# An antibody Fv against a nuclear transport factor 2 family protein

The target was a nuclear transport factor 2 family protein from Actinomycetota.

Target sequence (residues unprefixed): MDRSFFHRYLSAWGARDVDALMAFFTDDVVFRDTTTGHGATGSAKMRRFAEASFASYPDSHFELRTHVCDGTTFAMEWVMRPGDIPGVSFGRIIDGRIAEQRDYWDGRLLP

Starting Fv (heavy chain H:, light chain L:, each numbered sequentially): VH: QVQLVQSGAEVKKPGSSVKVSCKASGGTNTNYVISWVRQAPGQGLEWMGGIDLIDGRINYAQKFQGRVTITADESTSTAYMELSSLRSEDTAVYYCARSKWLYGYDSYQYWGRGTLVTVSS VL: DIQMTQSPSTLSASVGDRVTITCRASEGYFWWFAWYQQKPGKAPKLLIYKASTLQSGVPSRFSGSRSGTEFTLTISSLQPDDFATYYCQQNRSLILTFGGGTKVEIK

Computed backbone of the complex, before any changes:
């Protein structure tokens, strides 16, 4: 996966377009925000999680920094705005879709 | 506005179990964390555990691990807390509380009025 | 679990006094911090979240601050409505801990 993939993925979060976002995930996706302890397993719960996240942070958007991907395992650095909150997503891709993601960020910076 | 309506007061014998319910009303969705907090007479607040209604993940305070069971029924917007092997020191008011926002907010804006559970022989 | 040491346990004060309540976390690794007010027979009421942000409807005489692992709730000029018990609370990955409480009583 190249930079364009991760940029489009983060843009789907910033656009709060749940249908566009869900296309990035496998049906059995496992998503965990390790900072908050929230997450989801499977498409139905992932959609609910994304919608709740949109409602919680209606003005947020993400700027991609550095990324690495070895074809199946990825890490991407991002900054959430507003608040300039740096974070990292670590995960796994299967057949061009995200199967696992864990997020790490500094919760003290949340505005 | 969210309102949390709890089941009524209960009197229980030592060794038994109690199941307290907490029903959300006011038309909001169920995409929040529900926590259970108890308060013994004259004592402080004590977190027992909580449930993330999005993924069903449950966290228990270490003190209550093995005695408390937290569940939810999304079709009725009701959460439950069951405490087993009751002892006299479990006499307390049991509150349910709901976070205002999902995703990193630890604030609980919405509280039930509490359910008094009395454990006596 | 993070331990929260809240002090003092009881505080006697007069209307108009500046009141300061502190909580100390046993570890510096945590994310969320809140303050609650509770009156007898009532559920707790959220006052401050994110250590220093006032909940809507809370009077501006209440303030919160953080210095490292130490958190402070201040009432700049105590009012009759402020005689109550106050609790700090931390949250790390949905594991919550409350402080022991501070009862603010009329002197």
């Amino acid at each position: 996966m190249d930079r364009s993939f991760f940029h489009r993925y983060l843009s789907a979060w910033g656009a709060r377009d749940v249908d566009a976002l869900m296309a990035f995930f496998t049906d059995d996706v496992v998503f965990r925000d390790t900072t908050t302890g929230h997450g989801a397993t499977g498409s139905a719960k992932m959609r609910r999680f994304a919608e709740a996240s949109f409602a919680s942070y209606p003005d947020s958007h993400f700027e991609l920094r550095t990324h690495v991907c070895d074809g199946t395992t990825f890490a991407m650095e991002w900054v959430m705005r507003p608040g300039d909150i740096p974070g990292v997503s670590f995960g796994r891709i299967i057949d061009g879709r995200i199967a696992e993601q864990r997020d790490y960020w500094d919760g003290r910076l949340l505005p | 506005q969210v309102q949390l309506v709890q089941s009524g007061a209960e009197v229980k014998k030592p060794g038994s179990s109690v199941k307290v319910s907490c029903k959300a009303s006011g038309g909001t969705n169920t995409n929040y964390v529900i926590s259970w907090v108890r308060q013994a007479p004259g004592q402080g607040l004590e977190w027992m555990g909580g449930i993330d209604l999005i993924d069903g993940r449950i966290n228990y305070a270490q003190k209550f691990q093995g005695r408390v069971t937290i569940t939810a029924d999304e079709s009725t917007s009701t959460a439950y807390m069951e405490l087993s092997s009751l002892r006299s020191e479990d006499t307390a008011v049991y509150y349910c509380a709901r976070s205002k926002w999902l995703y990193g907010y630890d604030s609980y804006q919405y509280w039930g009025r509490g359910t008094l559970v009395t454990v006596s022989s | 679990d993070i331990q929260m040491t809240q002090s003092p346990s009881t505080l006697s004060a007069s209307v108009g006094d500046r009141v300061t309540i502190t909580c100390r976390a046993s570890e510096g690794y945590f994310w969320w911090f809140a303050w609650y007010q509770q009156k007898p027979g009532k559920a707790p009421k959220l006052l401050i979240y994110k250590a220093s942000t006032l909940q809507s409807g809370v009077p501006s005489r209440f303030s919160g601050s953080r210095s490292g692992t130490e958190f402070t709730l201040t009432i700049s000029s105590l009012q009759p409505d402020d005689f109550a018990t106050y609790y700090c609370q931390q949250n790390r990955s949905l594991i919550l801990t409350f402080g022991g409480g501070t009862k603010v009583e009329i002197k």

All structures and binding effects described here came from prediction, and none was measured.

## CDR-L3 and CDR-H3 around H38

Following L:L94N, the complex showed greatly impaired predicted binding. The leucine in CDR-L3 had rested on G37 and H38 in a target strand, whereas the asparagine variant could not be placed reliably. Asparagine is similar in size but polar, so this patch probably favored a nonpolar cover. The starting design remained the current lead.

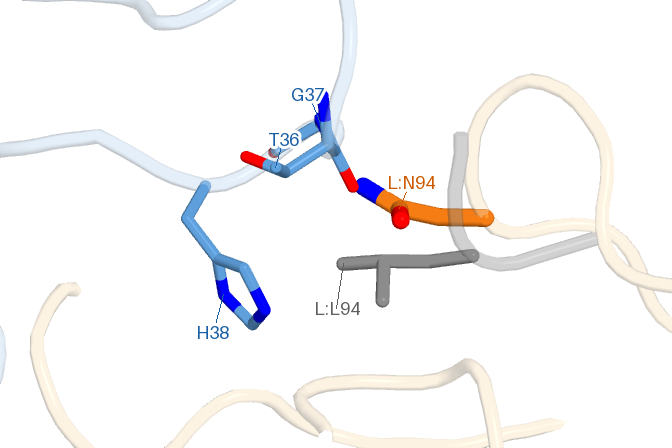
L:L94N overlaid on the lead's pose near T36, G37 and H38, with the old side chain gray, the new one orange and target residues blue. The close-ups each come from a single predicted structure, whose polar contacts are dashed; some don't hold up in repeat predictions, and the text doesn't count them.

Judged against the current lead, H:G104L conferred much weaker predicted binding. This CDR-H3 glycine had only grazed T36, H38 and L110, and with leucine no dependable binding mode emerged. The loop may have needed either the empty space or the backbone angles that glycine allows.

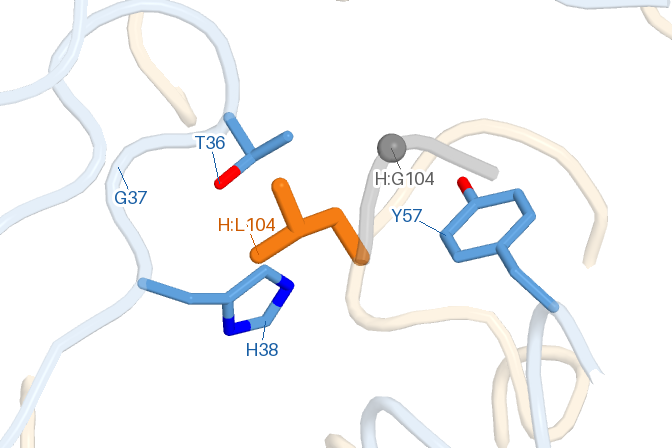
H:G104L overlaid on the lead's pose, with T36, G37, H38 and Y57.

When H:L102G was applied, binding was predicted to strengthen. The leucine, also in CDR-H3, had made only glancing contact with H38, S56 and Y57. The glycine formed a hydrogen bond to H38 through its backbone, and L:S93 gained one to the backbone of T35. Shedding a little-used side chain may have let the loops settle more favorably. This candidate became the current lead.

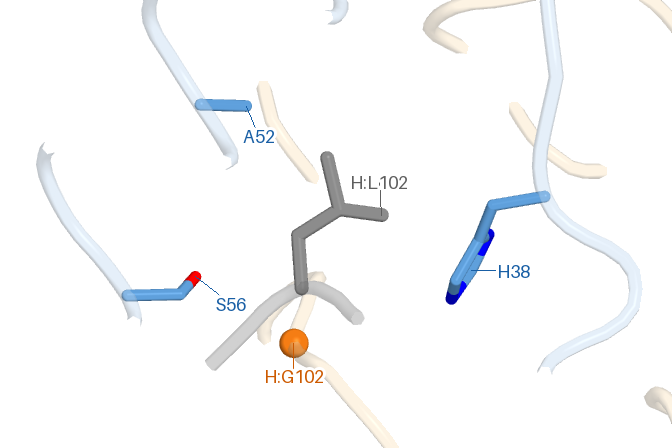
H:L102G beside H38, A52 and S56.

## CDR-H3 and the light-chain loops

The predicted effect on affinity of combining H:W101I, H:D106V, L:W31N and L:W32Y was strongly detrimental. In the lead, H:W101 and H:D106 both hydrogen-bonded to H38, and H:W101 also packed against H38, F49 and A52. In CDR-L1, L:W31 covered T35, D106 and G107 and bonded to the T35 backbone, while L:W32 lay against T36, W105, G107 and L110. The candidate had no trustworthy pose. Exchanging broad indole rings for smaller groups plausibly cost much of the contact surface, though the substitutions could not be judged separately.

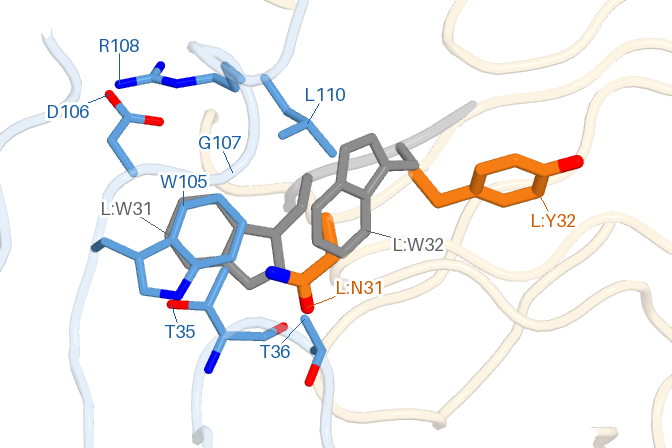
L:W32Y and L:W31N overlaid on the lead's pose, with T35, T36 and the W105–L110 region.

Our model suggested that H:G104E severely hindered recognition of the target. The glycine had sat at the edge of contact with T36 and L110, and the glutamate variant found no convincing placement. Since both a charged and a nonpolar side chain had been unfavorable, space or loop geometry seemed a likelier cause than polarity.

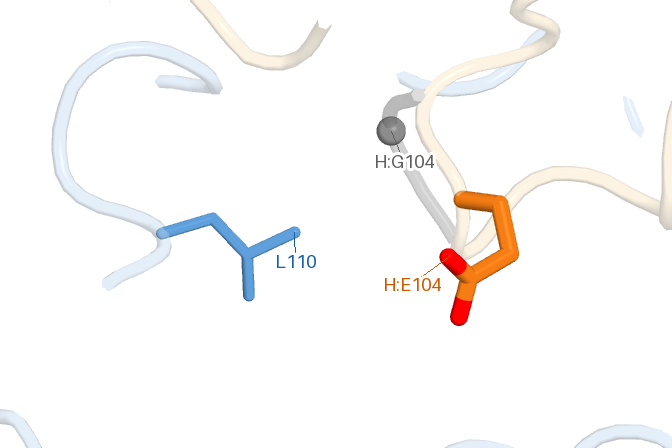
H:G104E overlaid on the lead's pose, near L110.

Following H:G104L, this time on the lead carrying H:G102, modelled binding was greatly impaired. The light touch on T36 and L110 again gave way to an uncertain pose. A glycine at H:102 evidently did not free the loop to take leucine at H:104.

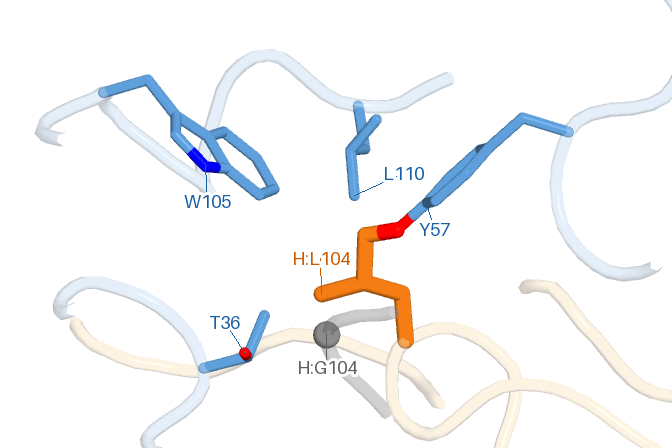
H:G104L with T36, Y57, W105 and L110.

Judged against the current lead, H:W101N, H:G102Q, L:W31M and L:K50L together conferred sharply diminished predicted binding, and the model could not settle on a complex. The candidate gave up the rings that had covered H38, F49 and A52 (H:W101) and T35, D106 and G107 (L:W31). It added a side chain where H:G102 had bonded to H38, and it removed the CDR-L2 amine that had bonded to the backbone of P111, the target's terminal residue. Any of these changes could have contributed.

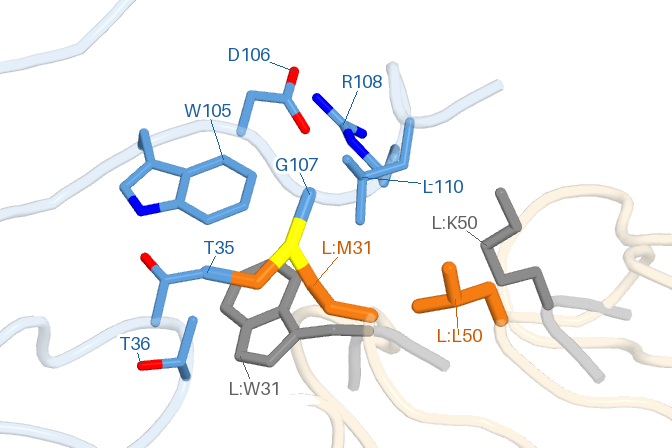
L:W31M and L:K50L with T35, T36 and the W105–L110 region.

When H:W101I was applied alone, binding was expected to weaken greatly. Tryptophan had both hydrogen-bonded to H38 and packed against H38, F49 and A52, but isoleucine kept no consistent contact. H:Y103 also lost its packing on T36 and its backbone bond to Y57, and L:W32 lost W105. Isoleucine has neither the reach nor the ring NH of tryptophan, and the wider losses suggested that H:W101 helped seat its neighbors.

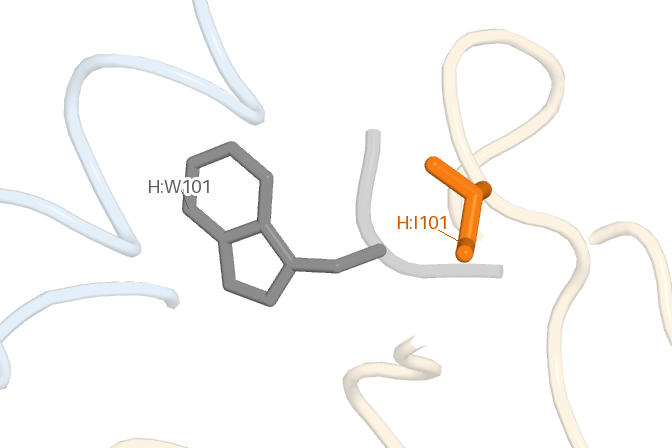
H:W101I with the earlier binder overlaid on the new pose, and no target residue near enough to draw.

## CDR-H2 and the edges near R48 and R108

The predicted effect on affinity of H:I54F was strongly detrimental. The CDR-H2 isoleucine had nestled against R48 and F49 on a target helix, and with phenylalanine the binding mode became unreliable. Both residues are hydrophobic, so the larger, rigid ring was probably the wrong shape for this spot.

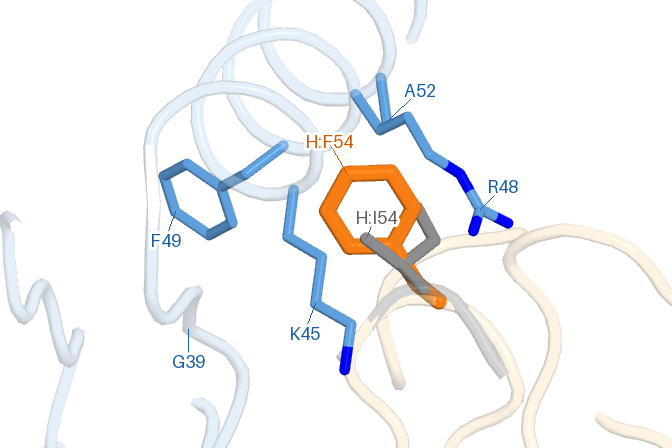
H:I54F overlaid on the lead's pose, with K45, R48, F49 and A52.

Our model suggested that L:G28F hindered recognition of the target. Like the glycine in CDR-L1, the phenylalanine only brushed R108. Elsewhere H:Y103 gained packing and a hydrogen bond with D33, and L:F30 reached G107, but H:L53 lost its backbone bond to R48. The ring added little contact of its own, and these mixed changes did not clearly explain the decline.

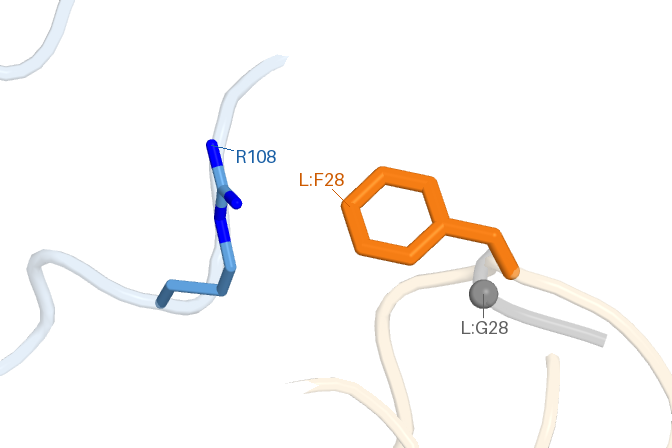
L:G28F near R108.

Following H:T30V, the complex showed impaired predicted binding. The CDR-H1 threonine had been marginally in touch with R48, and valine made no lasting contact. The swap replaces a hydroxyl with a methyl group, which may suit an exposed edge poorly, but so faint a contact offered little explanation.

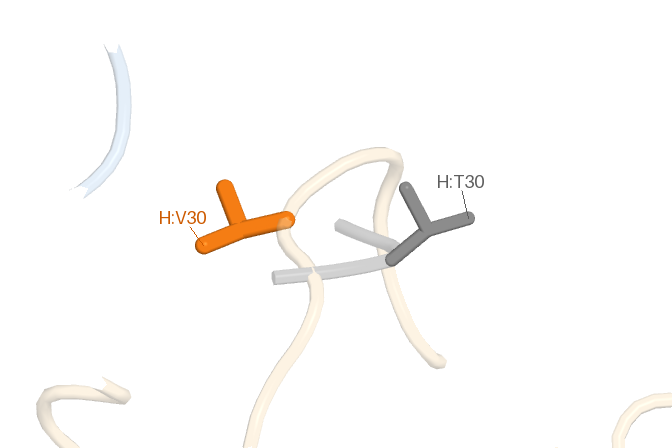
H:T30V with the earlier binder overlaid on the new pose, and no target residue within drawing range.

## Loops spanning the T34–A40 stretch and the neighboring helix

Judged against the current lead, the set H:I54F, H:W101I, H:G102F and L:S93G conferred far poorer predicted binding, with no credible pose. The original residues had engaged R48 and F49 (H:I54), H38, F49 and A52 (H:W101), H38 (H:G102), and the backbone of T34 and T35 (L:S93). H:I54F and H:W101I had each been very damaging alone, so the result said little about the other substitutions.

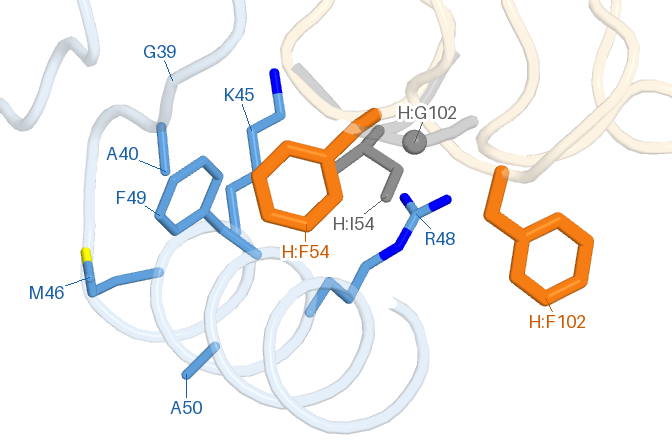
H:I54F and H:G102F overlaid on the lead's pose, with G39, A40, K45, R48 and F49.

When H:N31S, H:D55E, H:R57Q and H:G102L were applied, predicted binding stayed about the same. H:D55 had formed a salt bridge with R32, packed on G39 and A40, and hydrogen-bonded with T41 and K45. The longer glutamate kept these and added a salt bridge to K45 and further contact with T41. H:Q57 no longer held a positive charge beside R32 but also lost the packing there, and H:S31 lost the asparagine's contact with A52.

The restored H:L102 kept the backbone bond to H38, showing that this bond did not require glycine. Its side chain packed on H38, F49 and A52, while H:W101 lost its packing on H38 and A52, as though the two competed for that surface. With smaller shifts elsewhere, gains and losses may have cancelled, and the lead was kept.

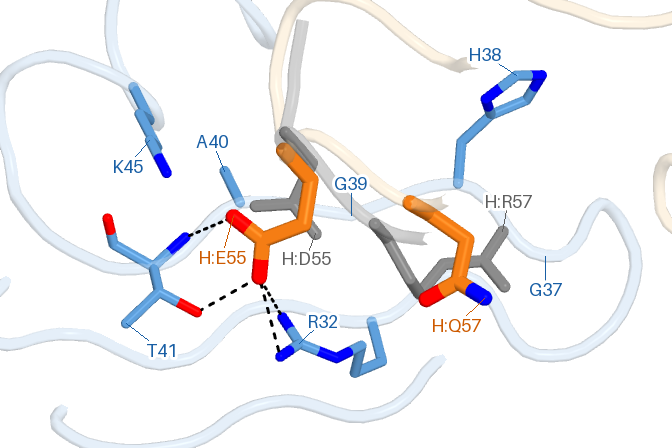
H:D55E and H:R57Q with R32, G39, A40, T41 and K45.

The predicted effect on affinity of H:D52N, H:R57P, H:Y103M and L:S93Y together was strongly detrimental, and the complex was left poorly defined. H:D52 had bonded to H38, H:R57 had leaned on R32, and L:S93 had bonded to the backbone of T34 and T35. H:Y103 had packed among T36, F49, S53 and Y57, with hydrogen bonds to S53 and Y57. Losing that ring, constraining CDR-H2 with proline and crowding the serine's site were all plausible causes, but none was isolated.

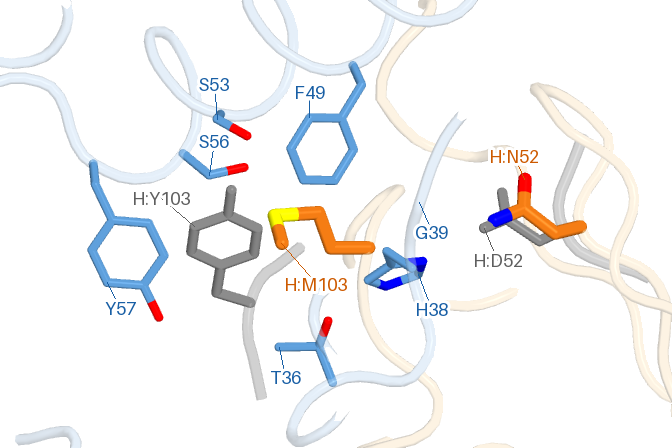
H:Y103M and H:D52N overlaid on the lead's pose, with T36, H38, F49, S53 and Y57.

Our model suggested that L:S93N hindered recognition of the target. The serine's hydrogen bonds to the backbone of T34 and T35 gave way to a faint touch on G37, and L:W32 lost its packing on W105. Asparagine can also form hydrogen bonds, but the short hydroxyl side chain apparently matched the spacing of this target loop better.

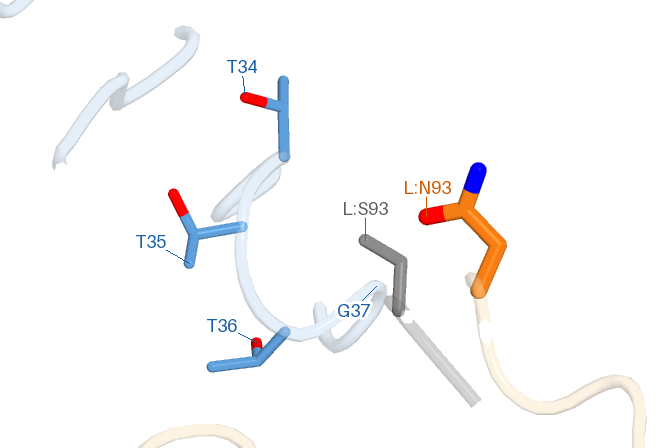
L:S93N beside T34, T35, T36 and G37.

Following H:I54L, modelled binding was impaired. Isoleucine had packed on R48 and F49, whereas leucine kept F49 but turned to A40 and K45, bonding to K45 through its backbone. R48 also lost its backbone bond from H:L53 and its salt bridge with the framework residue H:E74. Together with the phenylalanine result, this suggested that isoleucine's particular branching helped hold CDR-H2 against R48.

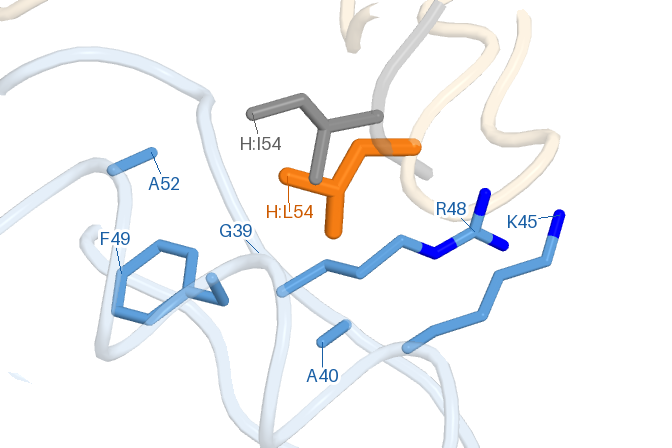
H:I54L with A40, K45, R48 and F49.

Judged against the current lead, H:R57I, H:W101I, H:Y103A and L:S93A conferred greatly diminished predicted binding. All the new residues merely skimmed the target: H:I57 at R32 and G37, H:I101 at A52 and S56, H:A103 at T36 and S56, and L:A93 along T34–G37. The aromatic packing of CDR-H3 and the serine's hydrogen bonds were gone, and H:I54 lost R48 while L:W32 lost G107. The smaller, nonpolar side chains probably left the site underfilled, although H:W101I alone had already caused a large loss.

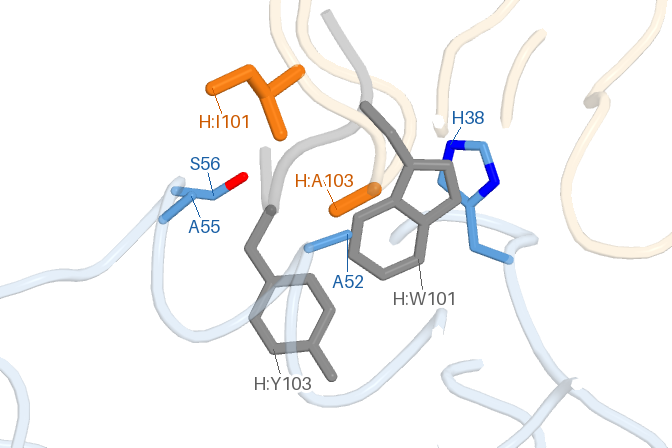
H:Y103A and H:W101I near H38, A52, A55 and S56, with the earlier binder overlaid on the new pose.

When H:L53F, H:Y105E, L:F30A and L:T53K were applied, binding was predicted to strengthen. H:F53 kept the leucine's backbone bond to R48. H:E105 lost the tyrosine's faint contact with L110, and L:A30 grazed R108 just as phenylalanine had. L:K53 came lightly into reach of P111, which threonine had not, and L:W31 gained packing on R108. Trimming peripheral rings may have helped CDR-L1 settle, and lysine could suit a nearby chain-end carboxylate, but the contacts changed little and no single substitution could be credited. This candidate became the current lead.

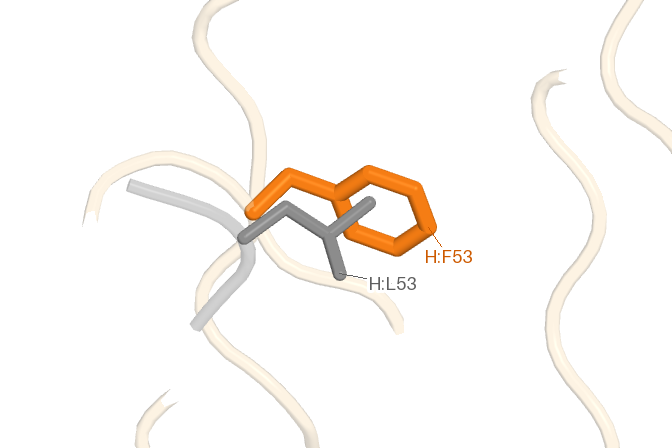
H:L53F, with no target residue close enough to appear.

## The interface as a whole

The best design carried H:L102G together with H:L53F, H:Y105E, L:F30A and L:T53K. It was predicted to bind far better than the starting Fv, with moderate confidence in the modelled interface.

Final sequence: VH: QVQLVQSGAEVKKPGSSVKVSCKASGGTNTNYVISWVRQAPGQGLEWMGGIDFIDGRINYAQKFQGRVTITADESTSTAYMELSSLRSEDTAVYYCARSKWGYGEDSYQYWGRGTLVTVSS VL: DIQMTQSPSTLSASVGDRVTITCRASEGYAWWFAWYQQKPGKAPKLLIYKASKLQSGVPSRFSGSRSGTEFTLTISSLQPDDFATYYCQQNRSLILTFGGGTKVEIK

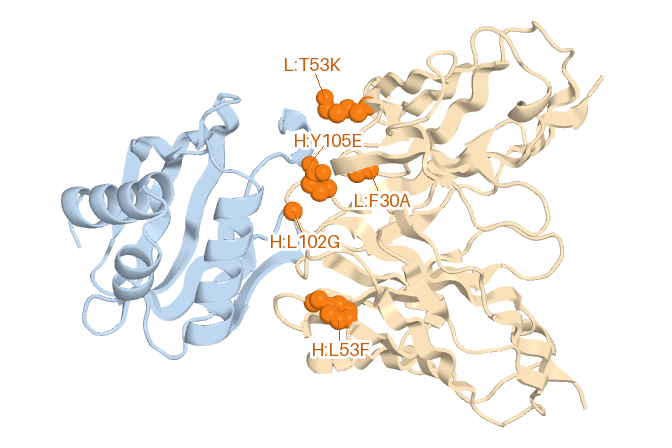
The final complex, with the target pale blue, the binder pale orange and the side chains that differ from the start as orange spheres.

The predictions favored a large aromatic, hydrogen-bonding side chain at H:101, where tryptophan covered H38, F49, A52 and S53. They favored glycine at H:104 and, less strictly, at H:102. H:Y103 packed on T36, Y57 and W105, while L:W31 and L:W32 covered T35, T36 and the W105–L110 region. These rings appeared worth keeping, although they were only replaced in combinations.

Along the target's T34–H38 stretch, the predictions favored a small hydroxyl at L:93 and a nonpolar leucine at L:94, with H:D52 bonding to H38. Against R48 and F49 they favored isoleucine at H:54, flanked by acidic residues: H:D55 paired with R32 and H:E74 with R48. At the far edge, L:K50 bonded to the P111 backbone.

The predictions argued against shrinking H:W101, adding a side chain at H:104, reshaping H:I54, or placing asparagine at L:93 or L:94. Phenylalanine at L:28 and valine at H:30 were also disfavored, so even faint contacts were not always free to change. The predicted gains came from positions where the side chain had made little contact, with the main packing residues left in place.